Client: What surface does the nanobody cover on this winged helix-turn-helix transcriptional regulator from Streptomyces?

Consultant: Mainly a patch of strands and neighbouring loops, with exposed aromatic side chains. Every structure and binding outcome here is computed rather than measured.

Client: The target is: MIRMDVAQPPWRRIAAALEQRIADGTYASGSRLPGTVPLSVEFGVAPSTVAKAVQDLKRRGLVTASPGWGTFVV

The starting nanobody is: QVQLQESGGGLVQAGGSLRLSCAASGRTSSIVLMGWYRQAPGKERELVATISSGGGIRYADSVRGRFTIARDNAKNTVYLQMNSLNPEDTAVYYCNAKRINRERLRLDKYWGQGTQVTVSS

Here is the predicted structure of the unmutated complex.
């Protein structure tokens, strides 16, 4: 693995952490993901940074959004 | 309650094409994702393609460029066009739908019975 001197964007670390929680069952298939605000408090980042991480998970098919109802683990 | 009916499987020679259909009935207005999975003998079921109610599409790497998923909203039907088939595509293909359950704030999952696709060399 090639080590890089460039700091990774915070949203990538958050997306990886959320993906790990999905994979190990902390967020069960079919369940509703925590909201952006609680996650932003947990990770110590702006809500927009969490939203970007969640959009990455959505793009990769790990979660799906239902407007007005939340984001759900696939 | 959602019921899924697959059709279009069969036997085809390598290099050939097939088109699978999956018609959804019941409480279809709350379906947020539909797609196709497949399971070959001795292997785990794997994602092939999905299409969201918003039109987002995902493919497995092994089928990208050869398979196309599409949806006909008027018929509540999704299709899988399978081109350039090879023997490794031989599997039972299952339609899947995910529906939001607003009372329990969960996704409910529904599966079809599967349709056999066999690709001979």
């Amino acid at each position: 693995m090639i080590r890089m001197d460039v700091a990774q964007p915070p949203w990538r670390r958050i997306a990886a952490a959320l993906e790990q929680r999905i994979a190990d069952g902390t967020y069960a298939s079919g369940s509703r993901l925590p909201g952006t605000v609680p996650l932003s408090v947990e990770f110590g980042v702006a809500p927009s940074t969490v939203a970007k991480a969640v959009q990455d998970l959505k793009r990769r098919g790990l979660v799906t959004a239902s407007p007005g109802w939340g984001t759900f683990v696939v | 309650q959602v019921q899924l009916q697959e059709s279009g499987g069969g036997l085809v020679q390598a290099g050939g094409s097939l088109r699978l259909s999956c018609a959804a009935s019941g409480r279809t207005s709350s379906i947020v994702l539909m797609g196709w999975y497949r399971q070959a003998p001795g292997k785990e079921r794997e994602l092939v393609a999905t299409i969201s109610s918003g039109g987002g599409i995902r493919y497995a790497d092994s089928v990208r460029g050869r398979f196309t998923i599409a949806r006909d909203n008027a018929k509540n039907t999704v299709y899988l066009q399978m081109n350039s088939l090879n023997p490794e595509d031989t599997a039972v293909y299952y339609c899947n739908a995910k529906r939001i359950n607003r009372e329990r704030l969960r996704l409910d999952k529904y599966w079809g019975q599967g349709t056999q696709v066999t690709v001979s060399s």

Where do they meet?

Consultant: Numbering sequentially along each chain, rather than by an antibody scheme, the binder's L33 in CDR1 touches target V74, and its R58 in CDR2 touches G61. CDR3 supplies the rest, reaching target S29, G30, R32, W69, F72 and V74. This design is our baseline.

Client: What does L107T in CDR3 do?

Consultant: Predicted affinity falls sharply. Binder L107 rests against target G30 and F72 and shares a backbone-to-backbone hydrogen bond with G30. With the smaller, polar threonine, no reliable complex emerges.

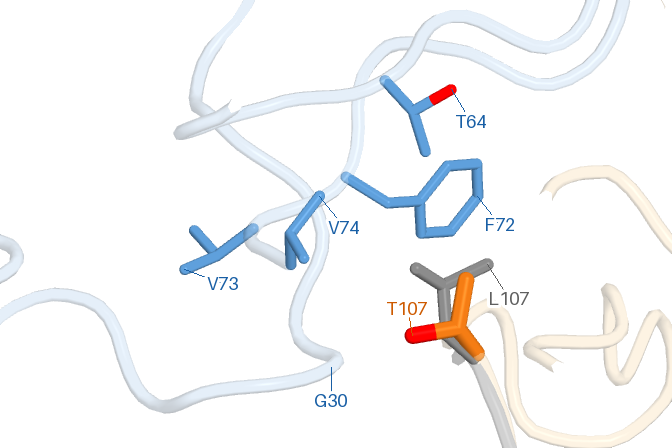
L107T is overlaid on the earlier pose near target G30 and F72, with the old side chain gray, the new orange and target residues blue. Only one of the repeated predictions is pictured each time, with dashes for its possible hydrogen bonds; the description keeps to bonds found in a majority of the models.

Client: And L107R?

Consultant: This mutant is far less likely to bind, by the model, and its placement is uncertain. Arginine plausibly brings unwelcome charge to the nonpolar face of target F72.

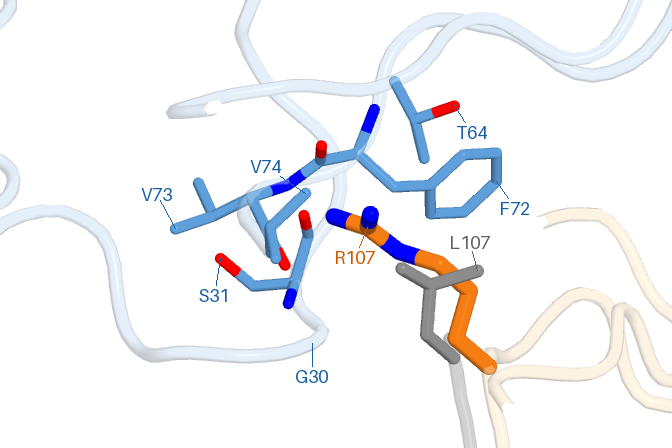
L107R is overlaid on the earlier pose near target G30, S31 and F72.

Client: What about R58N with L107K?

Consultant: Predicted affinity drops steeply. No dependable pose shows what replaces the contacts with target G61, G30 and F72. Lysine may share arginine's difficulty at 107, but the edits cannot be separated.

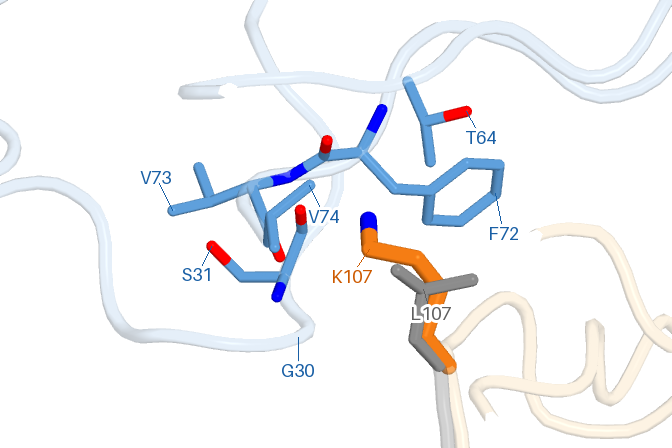
L107K is overlaid on the earlier pose near target G30 and F72.

Client: How does L105Y in CDR3 fare?

Consultant: It is less likely to bind, by the model. Tyrosine touches target R32 and W69 as leucine does, and binder L107 adds contact with T64, so the contacts don't explain the loss.

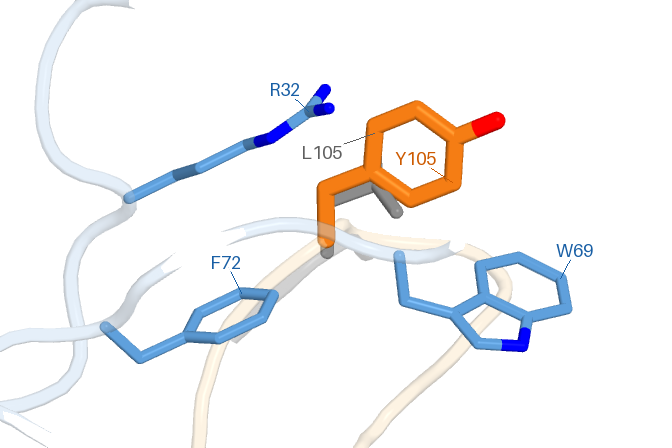
L105Y is shown with target R32, W69 and F72.

Client: I100F and L107V, both in CDR3?

Consultant: Predicted affinity falls a long way. In the baseline, I100 lies against target W69 and F72, which L107 also touches. The mutant has no trustworthy pose; reshaping both side chains may spoil the fit despite keeping them hydrophobic.

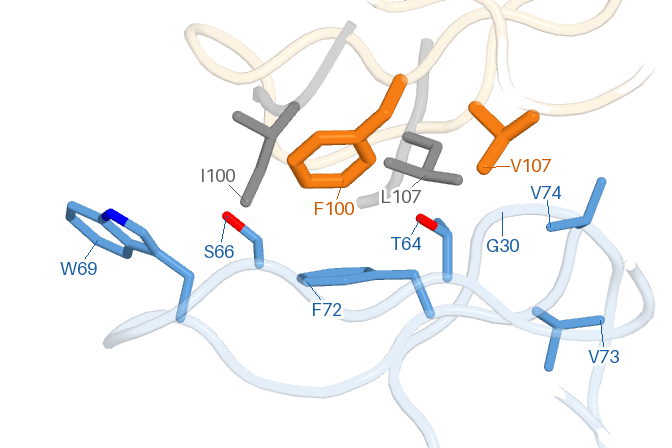
I100F and L107V are shown near target G30, W69 and F72.

Client: What happens with K98W in CDR3?

Consultant: Predicted affinity rises, and this becomes the baseline. Both side chains touch target V74, but tryptophan's broad ring probably suits valine better than a charged lysine does. Binder R106 gains contact with G30, while K109 loses its hydrogen bond to S29.

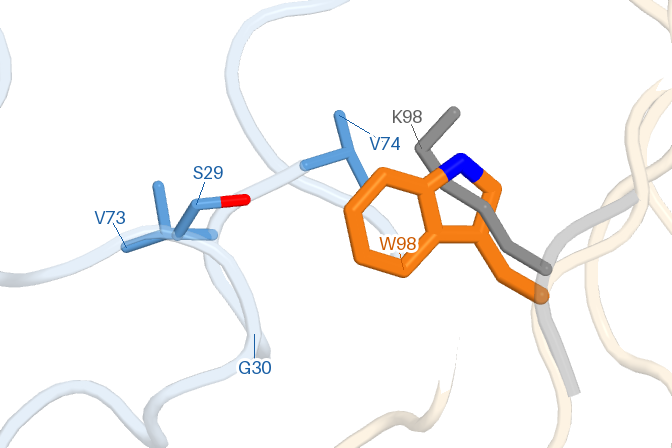
K98W is shown with target S29, G30 and V74.

Client: R106Q with L107V?

Consultant: The model makes binding much less likely. Baseline R106 hydrogen-bonds to the backbone of target S29 and touches G30; glutamine only grazes F72. V107 still meets F72 but loses the G30 backbone bond, and binder R58 lets go of R60. New contacts, including binder V32 with target T64, suggest a shifted pose.

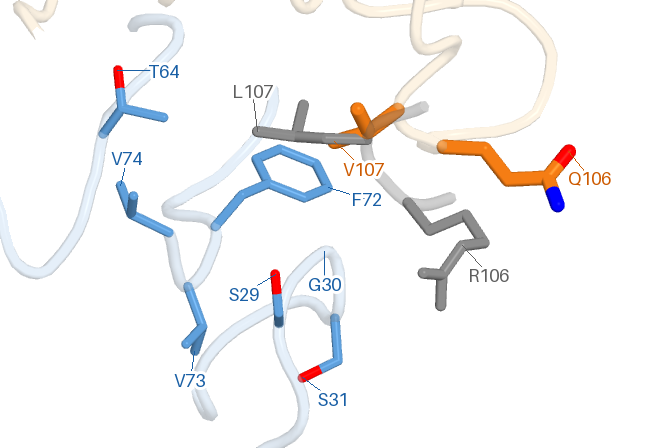
R106Q and L107V are shown near target S29, G30 and F72.

Client: R58D with R106V?

Consultant: There is a large fall in predicted affinity, and no convincing pose. Both arginines donate hydrogen bonds to target backbone, R58 to R60 and R106 to S29. Neither replacement side chain can do that, though either edit could be responsible.

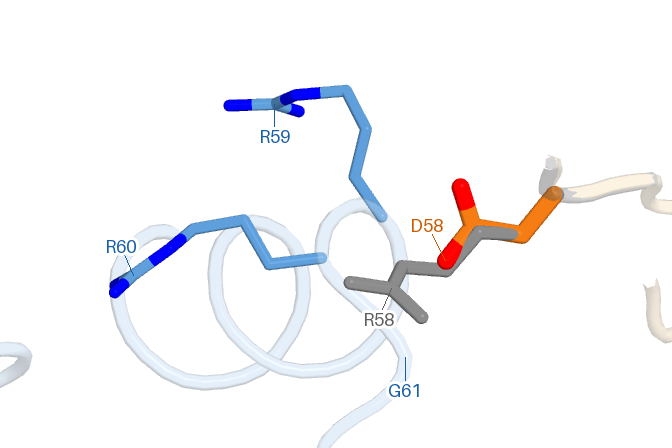
R58D is overlaid on the earlier pose near target R59, R60 and G61.

Client: R106F alone?

Consultant: Predicted affinity holds about level, and the baseline stays. Phenylalanine gives up the bond to target S29 but lies along G30 and S31, so a flat ring may compensate by covering that loop.

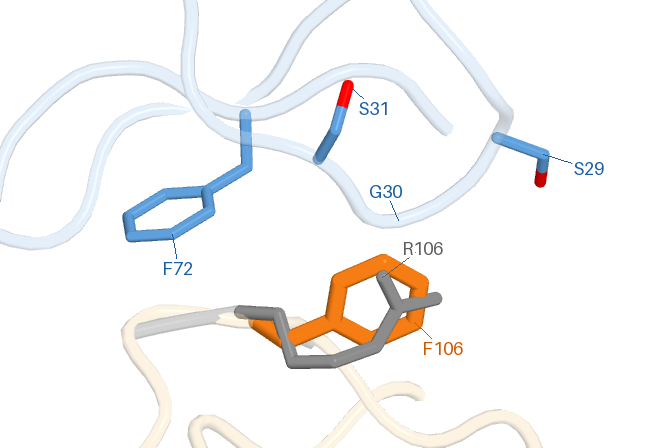
R106F is shown with target S29, G30 and S31.

Client: And R106F together with R58G?

Consultant: That mutant is less likely to bind, by the model. F106 again covers target G30 and S31, but G58 loses R60 and G61 and merely brushes R59. Binder L105 also leaves R32, while L33 and L47 gain contacts. Since R106F alone is neutral, losing R58 is the likely cause.

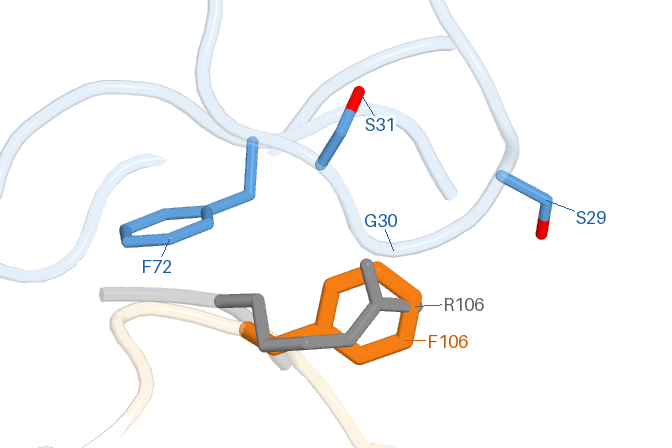
R106F is shown beside target G30 and S31 in the double mutant.

Client: What about L105V with R106G?

Consultant: Predicted affinity falls. V105 keeps target R32 and W69 and adds F72, whereas G106 loses the S29 bond and hardly reaches G30. Glycine may leave the loop uncovered or loosen CDR3, but neither edit is isolated.

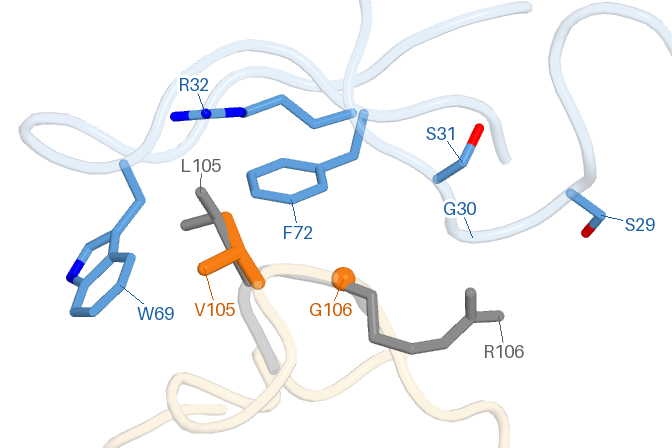
L105V and R106G are shown near target G30, R32, W69 and F72.

Client: I100M with L105D?

Consultant: This pair is more likely to bind, by the model, and joins K98W in the baseline. Flexible methionine retains isoleucine's contacts with target W69 and F72. Aspartate trades leucine's contacts with R32 and W69 for a salt bridge to R32. Pairing opposite charges is a plausible benefit, though methionine may contribute too.

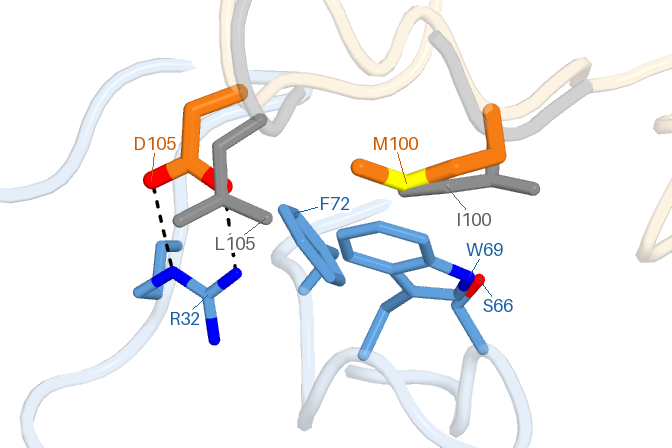
I100M and L105D are shown with target R32, W69 and F72.

Client: L33Y with R58G?

Consultant: Predicted affinity drops heavily. Y33 touches target T64 and V74, as L33 now does, but G58 has no lasting contact in place of R60 and G61. Binder W98 gains S29 and G30. The result fits a role for R58, although tyrosine's bulk could also hurt.

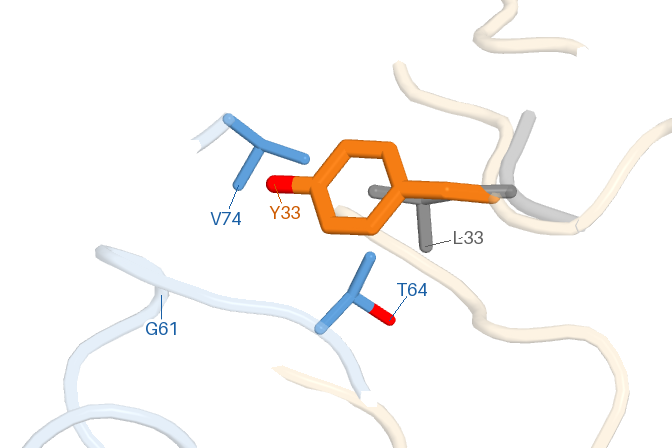
L33Y is shown with target G61, T64 and V74.

Client: S53F in CDR2, with D105S?

Consultant: By the model, binding becomes less likely. S53 only skims target P67, and phenylalanine finds no stable partner. Uncharged S105 loses the salt bridge and scarcely meets R32 or F72, which is the likelier explanation.

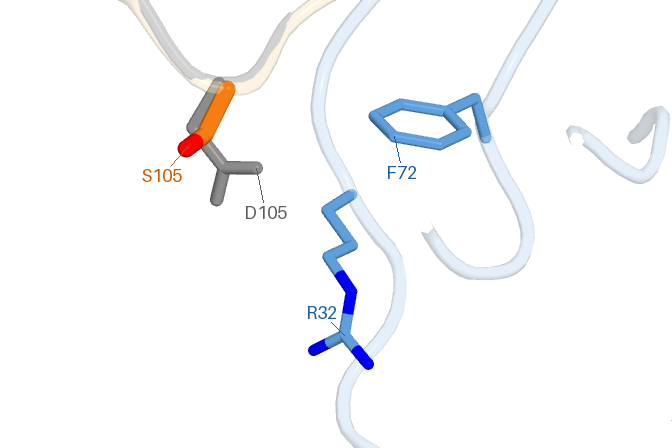
D105S is shown with target R32 and F72.

Client: And L33M with D105S?

Consultant: Predicted affinity falls markedly. The salt bridge disappears again, M33 keeps target T64 but loses V74, and binder V32 leaves S66. The steeper drop than with S53F and D105S suggests that leucine's fit at 33 matters too.

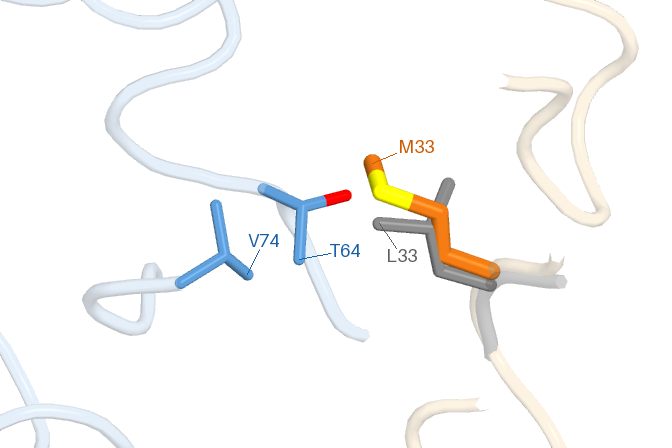
L33M is shown with target T64 and V74.

Client: R102Y in CDR3?

Consultant: Predicted affinity is essentially unchanged, so the baseline stands. Arginine and tyrosine both offer a flat group to target W69. Binder M100 gains contact with S66 and D105 a hydrogen bond to W69, without evident benefit.

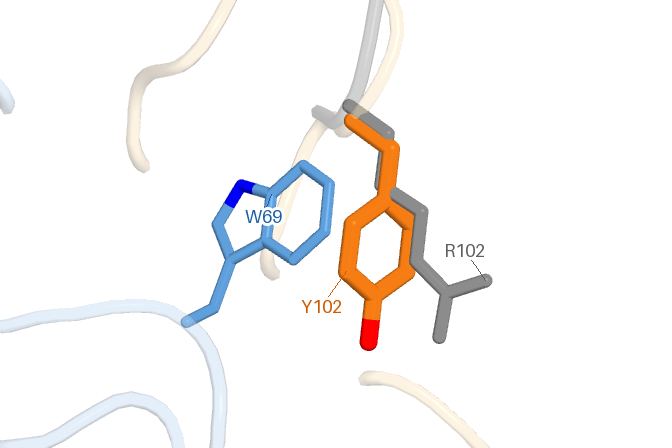
R102Y is shown with target W69.

Client: Which design comes out best overall?

Consultant: The one carrying K98W, I100M and L105D. It is far more likely to bind than the start, by the model, and its interface is confidently predicted.

Its sequence is: QVQLQESGGGLVQAGGSLRLSCAASGRTSSIVLMGWYRQAPGKERELVATISSGGGIRYADSVRGRFTIARDNAKNTVYLQMNSLNPEDTAVYYCNAWRMNRERDRLDKYWGQGTQVTVSS

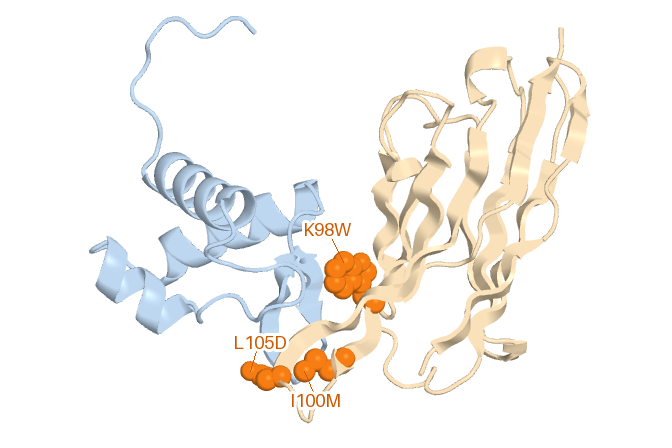
The whole final complex shows the target in pale blue, the binder in pale orange and the changed side chains as orange spheres.

Client: So what does this target want from a binder?

Consultant: The predictions favor nonpolar cover for its exposed strands: binder W98 and L33 against V74, M100 against W69 and F72, and especially L107 against F72, with its backbone bonded to G30. Around that, they favor an acidic side chain at 105 for target R32 and arginine at 58 for the R60 backbone. Position 106 accepts arginine or phenylalanine along G30, and 102 accepts arginine or tyrosine against W69.

They argue against tyrosine at 105 and, from combined edits only, against shortening 58 or 106, replacing L33, or swapping D105 for serine. Above all, they disfavor replacing L107: every mutant that does so suffers a large fall in predicted affinity.